# Nanobody swaps against a Pseudonocardiaceae DNA-binding protein

Target sequence: MTNQQPLVYSVHQTASQLGVDPATPYRAIREDAFPALKIRSRYAVPTKAMEMLMDEAVDRGGLVDVAELVRQRRDEKELNRLSPGWRR

Starting nanobody (residues numbered sequentially): QVQLQESGGGLVQAGGSLRLSCAASGTTFNIPLMGWYRQAPGKEREFVATILRDGYASYADSVKGRFTISRDNAKNTVYLQMNSLKPEDTAVYYCAVLVLYRGGGLKLYAYWGQGTQVTVSS

This is the structural model for those sequences.
């Protein structure tokens, strides 16, 4: 069994993983509500970022809004950058 | 409402194998992630393996090369093949799934099974 996994998903592959129309992740990415990289003229979703998002949703339990999760992670990174070694 | 039914646990000698199964049923239709977690007595629940709809799998370092996760999307069932079992694999194994709900955005809800005991004797 090989462990050859892609480093990124296309937006279409992401939609397939979520079981939704591609318009859904495109809209979420445009609203900065889903992890994505812009490579030239295309969006790509890092597989690690998707894994971490999904794992966090499992750990939280209950209903989790993906957009809120993504924003919280960005806010945490910004705080850590502004005060390395100095906590909130 | 999603219900999870686990099976396949039991007592096995070190070096042996077990195959866990977990079937999801209910009114849901989108399960982007299925996985296995475990909890040994007196310890916190820990990640074992997860798998996405296309078969992209992730494993804890402690089980890589010994455990294989798979899923059957037609049956909404996830499996964990556990080989080369060690006494430290002894735990209650929990199935977990994420269900995607519509509602103006991407909303996820985690469901957990009741757990199945795996005991590995030395």
């Amino acid at each position: 069994m090989t462990n050859q996994q892609p480093l990124v998903y296309s937006v279409h592959q992401t939609a397939s993983q979520l079981g939704v129309d591609p318009a859904t992740p495109y809209r979420a990415i445009r609203e900065d509500a889903f992890p994505a990289l812009k490579i030239r003229s295309r969006y790509a979703v890092p597989t690690k970022a998707m894994e971490m998002l999904m794992d966090e949703a499992v750990d939280r339990g209950g209903l989790v809004d993906v957009a809120e999760l993504v924003r919280q992670r960005r806010d945490e990174k910004e705080l850590n950058r502004l005060s390395p070694g100095w906590r909130r | 409402q999603v219900q999870l039914q686990e099976s396949g646990g039991g007592l096995v000698q070190a070096g042996g194998s077990l195959r866990l199964s977990c079937a999801a049923s209910g009114t849901t239709f989108n399960i982007p992630l299925m996985g296995w977690y475990r909890q040994a007595p007196g310890k916190e629940r820990e990640f074992v393996a997860t798998i996405l709809r296309d078969g992209y799998a992730s494993y804890a370092d402690s089980v890589k090369g010994r455990f294989t996760i798979s899923r059957d999307n037609a049956k909404n069932t996830v499996y964990l093949q556990m080989n080369s079992l060690k006494p430290e694999d002894t735990a209650v194994y929990y199935c977990a799934v994420l269900v995607l709900y519509r509602g103006g955005g991407l909303k996820l809800y985690a469901y957990w099974g009741q757990g199945t005991q795996v005991t590995v004797s030395s």

All structures and outcomes here reflect a model's prediction of the interface, and none was measured in a lab.

## L106P

Swapping CDR3's L106 for proline was predicted to weaken binding. The leucine had rested against target L18, T24, F34 and V66, and its backbone hydrogen-bonded to that of V66. The variant could not be placed reliably, perhaps because proline restricts the backbone and has no NH to donate.

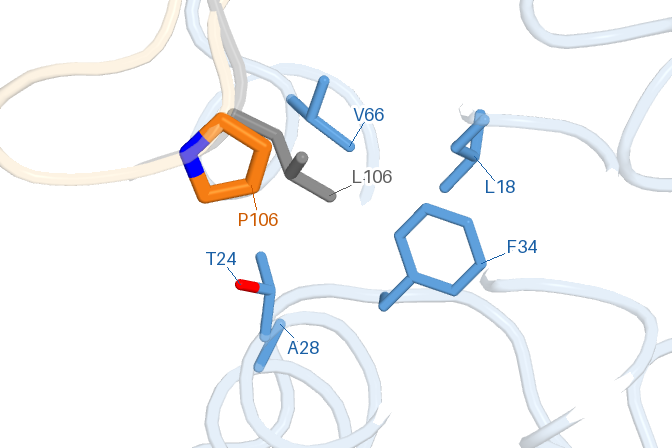
L106P near target L18, T24, F34 and V66, with the old side chain gray, the new one orange and the target blue. In every panel, a dashed line is a polar contact in that particular model; the discussion ignores those that don't recur across predictions.

## L52I + L98F

Changing L52 in CDR2 and L98 in CDR3 brought a large predicted loss. L52 had touched target Y9, while L98 lay against M54, A57 and V58. A phenyl ring may have crowded that helix, but with two swaps and no dependable structure, the cause stayed open.

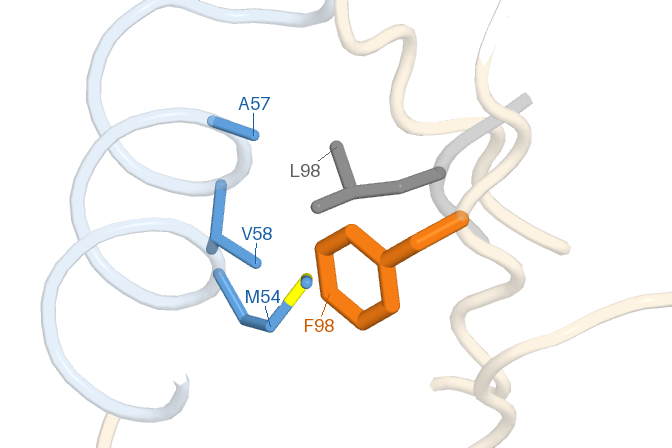
L98F beside target M54, A57 and V58.

## P32E + Y109V

These swaps, in CDR1 and CDR3, were predicted to weaken binding sharply. P32 had contacted target L18, and Y109 target L63. The new binding arrangement was uncertain. Either a charge beside a leucine or a shorter side chain at 109 could have been costly.

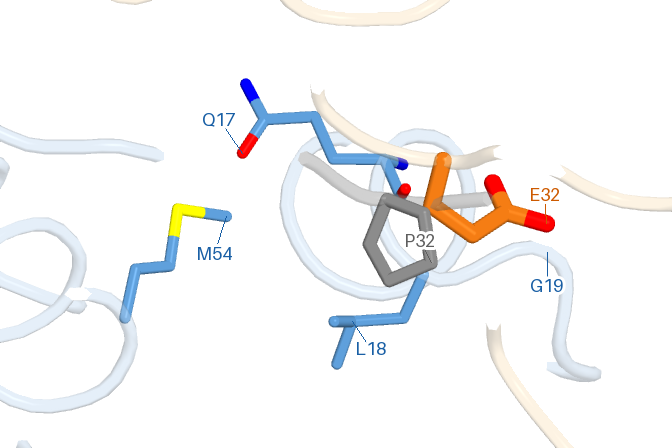
P32E near target Q17, L18, G19 and M54.

## L100V + Y109Q

This CDR3 pair gave a predicted gain and became the best design so far. The smaller V100 kept the contact with target L18. Q109 still touched target L63, but also reached G62 and hydrogen-bonded to the L63 backbone. Glutamine's flexible amide may suit that stretch, though neither swap was tested alone.

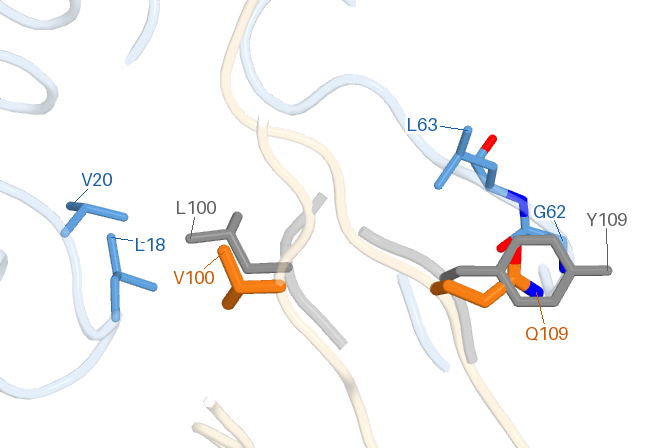
Y109Q and L100V with target L18, V20, G62 and L63.

## S58F + L108G

Combining S58F in CDR2 with L108G in CDR3 produced a predicted loss. F58 traded serine's hydrogen bond to target E51 for packing against T47, K48 and E51. G108 kept its backbone bond to target V64 but gave up A57 and V66. Binder L98, V100 and K107 also lost contacts, so gains elsewhere apparently could not offset a looser CDR3.

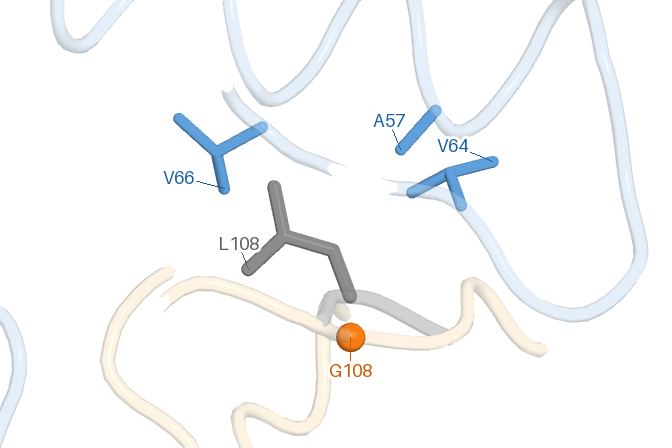
L108G beside target A57, V64 and V66.

## D54E + L108Y

Lengthening CDR2's D54 and making L108 a tyrosine was predicted to weaken binding greatly. D54 had hydrogen-bonded to target Y9 and Q17, and L108 had sat against target A57 and V66. No trustworthy structure emerged. The glutamate may have overreached, or the tyrosine hydroxyl may have met nonpolar surroundings.

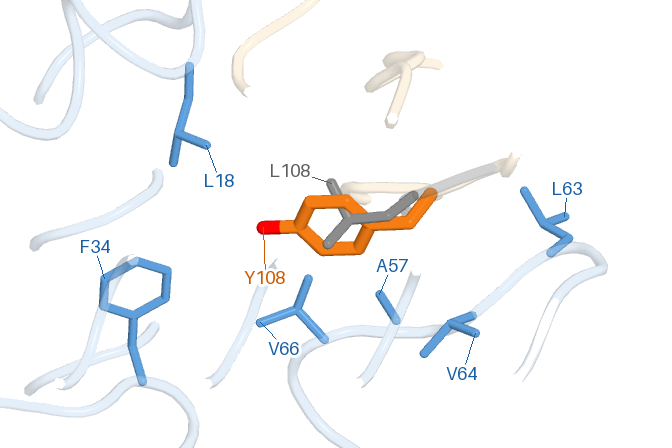
L108Y overlaid on the earlier design's pose, among target L18, F34, A57, V64 and V66.

## P32R

Arginine at binder position 32 gave a predicted loss. Proline had touched target L18 and M54, whereas arginine contacted L18 and G19. Leaving the methionine and bringing a charge to a nonpolar patch may have outweighed the contacts added elsewhere.

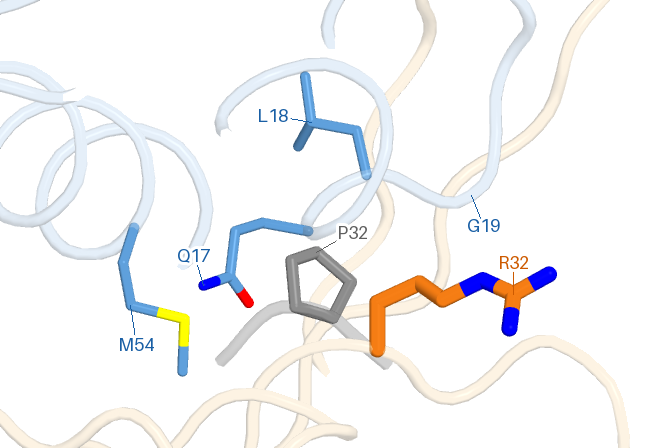
P32R near target Q17, L18, G19 and M54.

## L106P

Made this time in the design carrying V100 and Q109, L106P caused a large predicted loss. Here the leucine had touched target F34 and V66 and paired with the V66 backbone. The model again could not settle on a complex, consistent with proline disrupting that pairing.

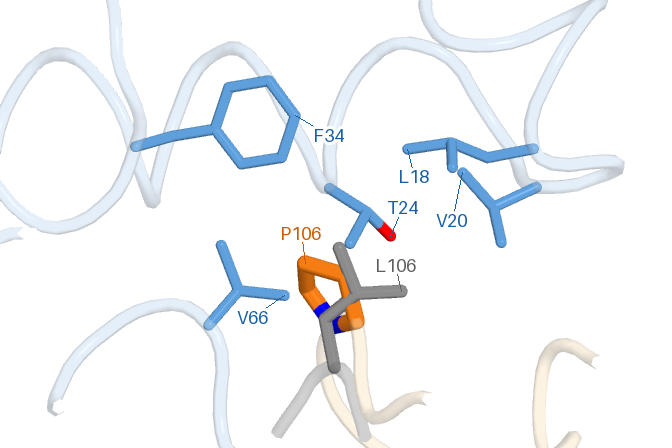
L106P near target L18, V20, T24, F34 and V66.

## L108P

Proline at binder position 108 was predicted to weaken binding severely. L108 had combined packing on target A57 and V66 with a backbone hydrogen bond to V64. The variant's placement was unreliable, but proline plausibly spoiled the strand-like pairing between CDR3 and the target.

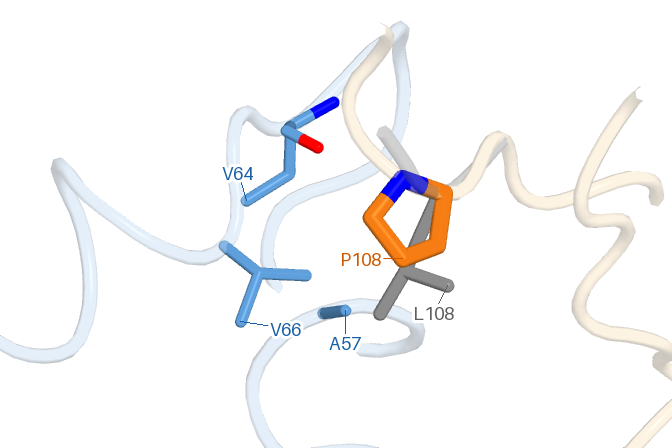
L108P overlaid on the earlier design's pose, beside target A57, V64 and V66.

## L108F

Phenylalanine at the same position delivered a large predicted gain and joined V100 and Q109 in the best design so far. It kept leucine's contacts with target A57, V64 and V66 and added L18, L53 and M54. The ring probably filled a hydrophobic hollow more completely while leaving the backbone bond intact. The earlier tyrosine variant differed by a hydroxyl but also carried D54E, so it did not rule out large rings here.

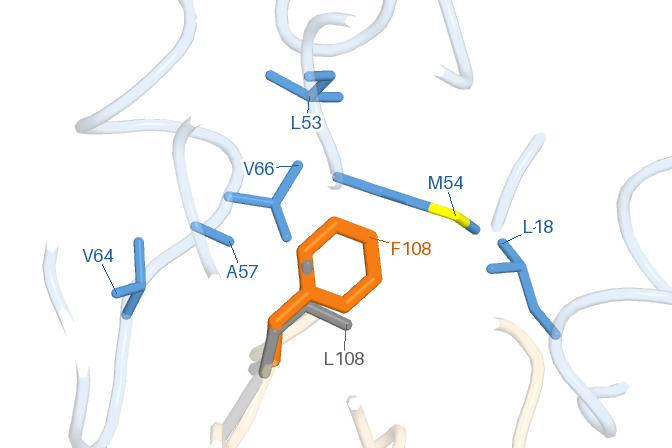
L108F among target L18, L53, M54, A57, V64 and V66.

## R102D + Q109A

A large predicted loss followed these two CDR3 swaps. R102 had only grazed target V20 and T24, while Q109 lay against G62 and L63. Without a credible structure, the effect of reversing a charge could not be separated from that of trimming the glutamine.

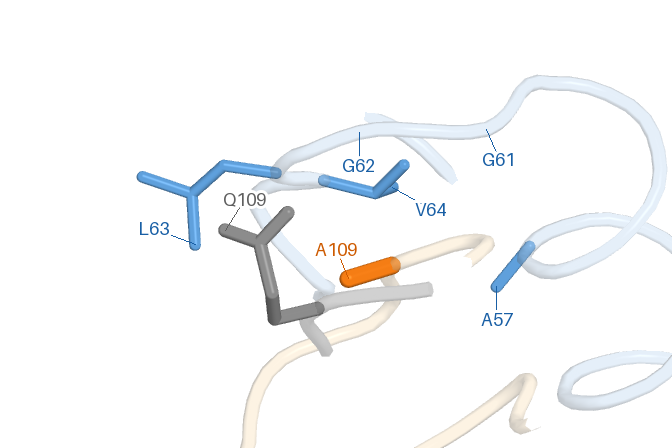
Q109A overlaid on the earlier design's pose, near target G61, G62, L63 and V64.

## L52F + D54P

This CDR2 pair was predicted to weaken binding substantially. F52 kept target Q17 but exchanged Y9 for M50, and P54 lacked aspartate's hydrogen bonds to target Y9 and Q17. Between them, binder R53 lost its bonds to target S16 and Q17, suggesting that the loop had been distorted.

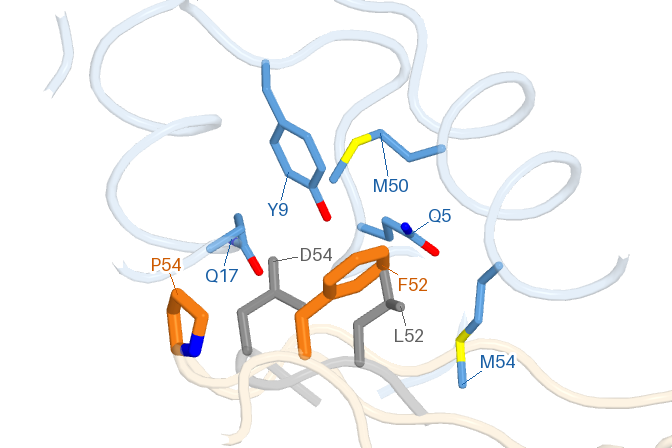
L52F and D54P with target Q5, Y9, Q17, M50 and M54.

## N30V + S58D

These CDR1 and CDR2 swaps left predicted binding about the same and were not kept. V30 sat more closely against target G19 than asparagine had. D58 lost serine's hydrogen bond to target E51 and formed a salt bridge with K48, while binder T50 picked up a bond to E51. The salt bridge may have been offset by D58 lying near the equally negative E51.

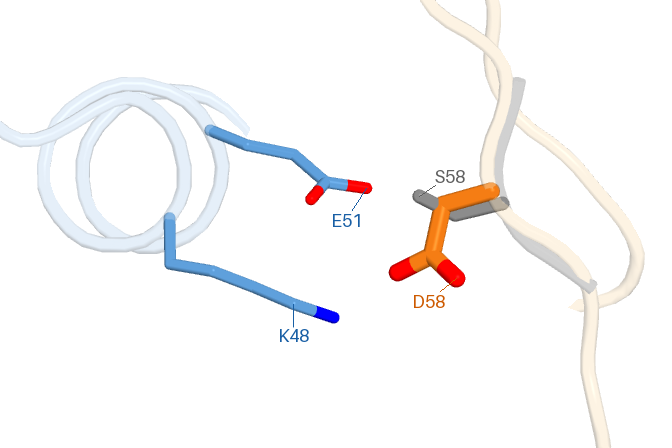
S58D beside target K48 and E51.

## P32N

Asparagine at binder position 32 was predicted to weaken binding. Where proline now barely brushed target Q17 and M54, N32 touched L18 and hydrogen-bonded to the backbones of Q17 and L18. The added contacts did not explain the loss, though removing an amide from water may have cost more than the bonds returned.

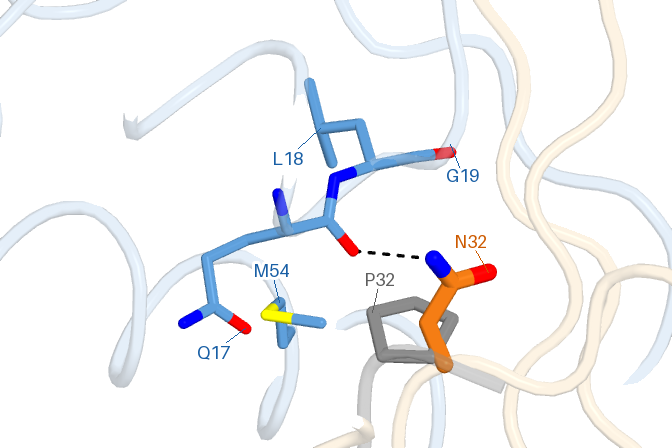
P32N near target Q17, L18, G19 and M54.

## D54F

Replacing binder D54 with phenylalanine made little predicted difference, so aspartate stayed. Its hydrogen bonds to target Y9 and Q17 gave way to packing on S16 and Q17 and a backbone bond to Q5. The two sets of contacts seemed roughly interchangeable.

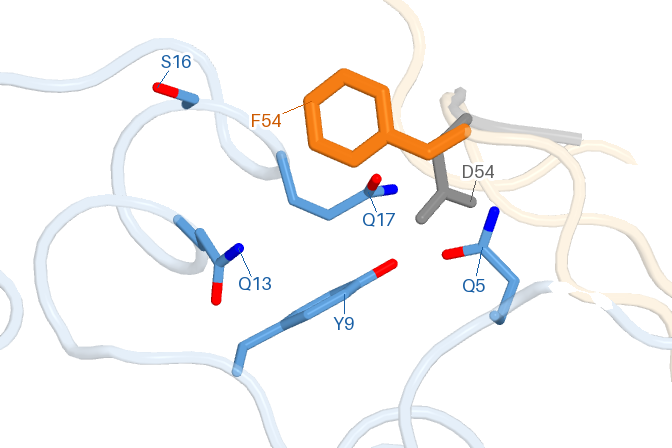
D54F near target Q5, Y9, S16 and Q17.

## D54H

With histidine at binder position 54, predicted binding was again essentially unchanged, and the swap was set aside. H54 lost the bond to target Y9 but touched S16 and Q17 and hydrogen-bonded to Q17. This further suggested that aspartate's charge was dispensable.

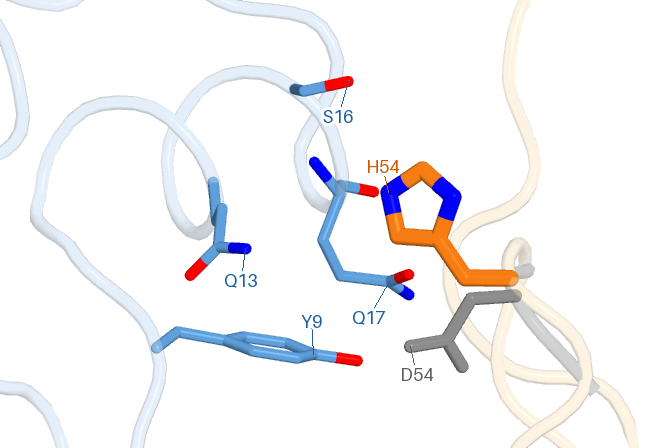
D54H near target Y9, Q13, S16 and Q17.

## P32L

Leucine at binder position 32 was predicted to strengthen binding and was kept. It turned proline's glancing contacts with target Q17 and M54 into firm packing and also reached M50. Binder L52 gained target M54 as well, although F108 lost L53 and M54. A nonpolar side chain probably suited the two methionines better than the charged and polar ones tried here.

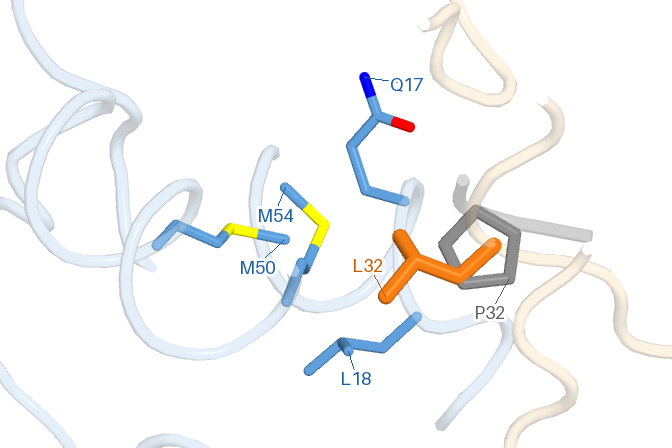
P32L with target Q17, L18, M50 and M54.

## The resulting design

The best design overall carried P32L + L100V + L108F + Y109Q. It showed a large predicted gain over the starting nanobody, with a confidently modelled interface.

Final sequence: QVQLQESGGGLVQAGGSLRLSCAASGTTFNILLMGWYRQAPGKEREFVATILRDGYASYADSVKGRFTISRDNAKNTVYLQMNSLKPEDTAVYYCAVLVVYRGGGLKFQAYWGQGTQVTVSS

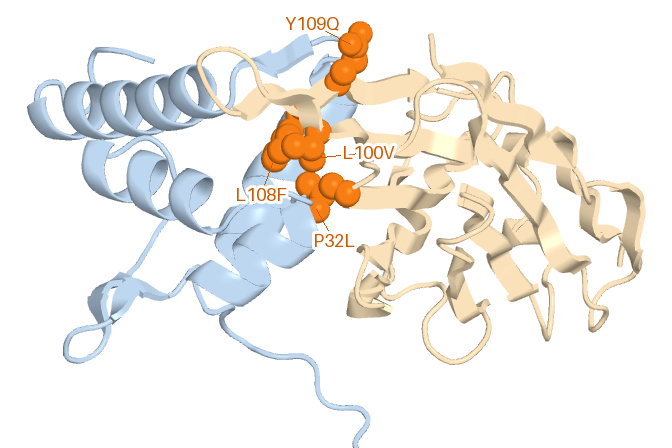
The final complex, with the target pale blue, the binder pale orange and the side chains that differ from the start as orange spheres.

## What this target wants from a binder

The predictions favor a CDR3 that runs along the target's strand, with binder 106, 108 and 110 making backbone bonds to target V66, V64 and G62. Proline at 106 or 108 is best avoided. Leucine served at 106, and phenylalanine at 108, against target L18, A57 and V66, gave the largest predicted gain. Binder K107 kept a salt bridge to target D65 and was never varied. Valine at 100 and glutamine at 109 were favored as a pair.

The models also favor nonpolar cover for the target's M50 to V58 helix, supplied by binder L32, L33, Y37, L52, L98 and W112. Position 32 did best with leucine and worse with arginine or asparagine, despite asparagine's extra hydrogen bonds.

In CDR2, the predictions favor keeping binder R53 bonded to target S16 and Q17. Position 54 accepted aspartate, phenylalanine or histidine. Variants with glutamate or proline there, or with L52 replaced, brought large predicted losses, but each carried a second swap, so those remain cautions rather than rules.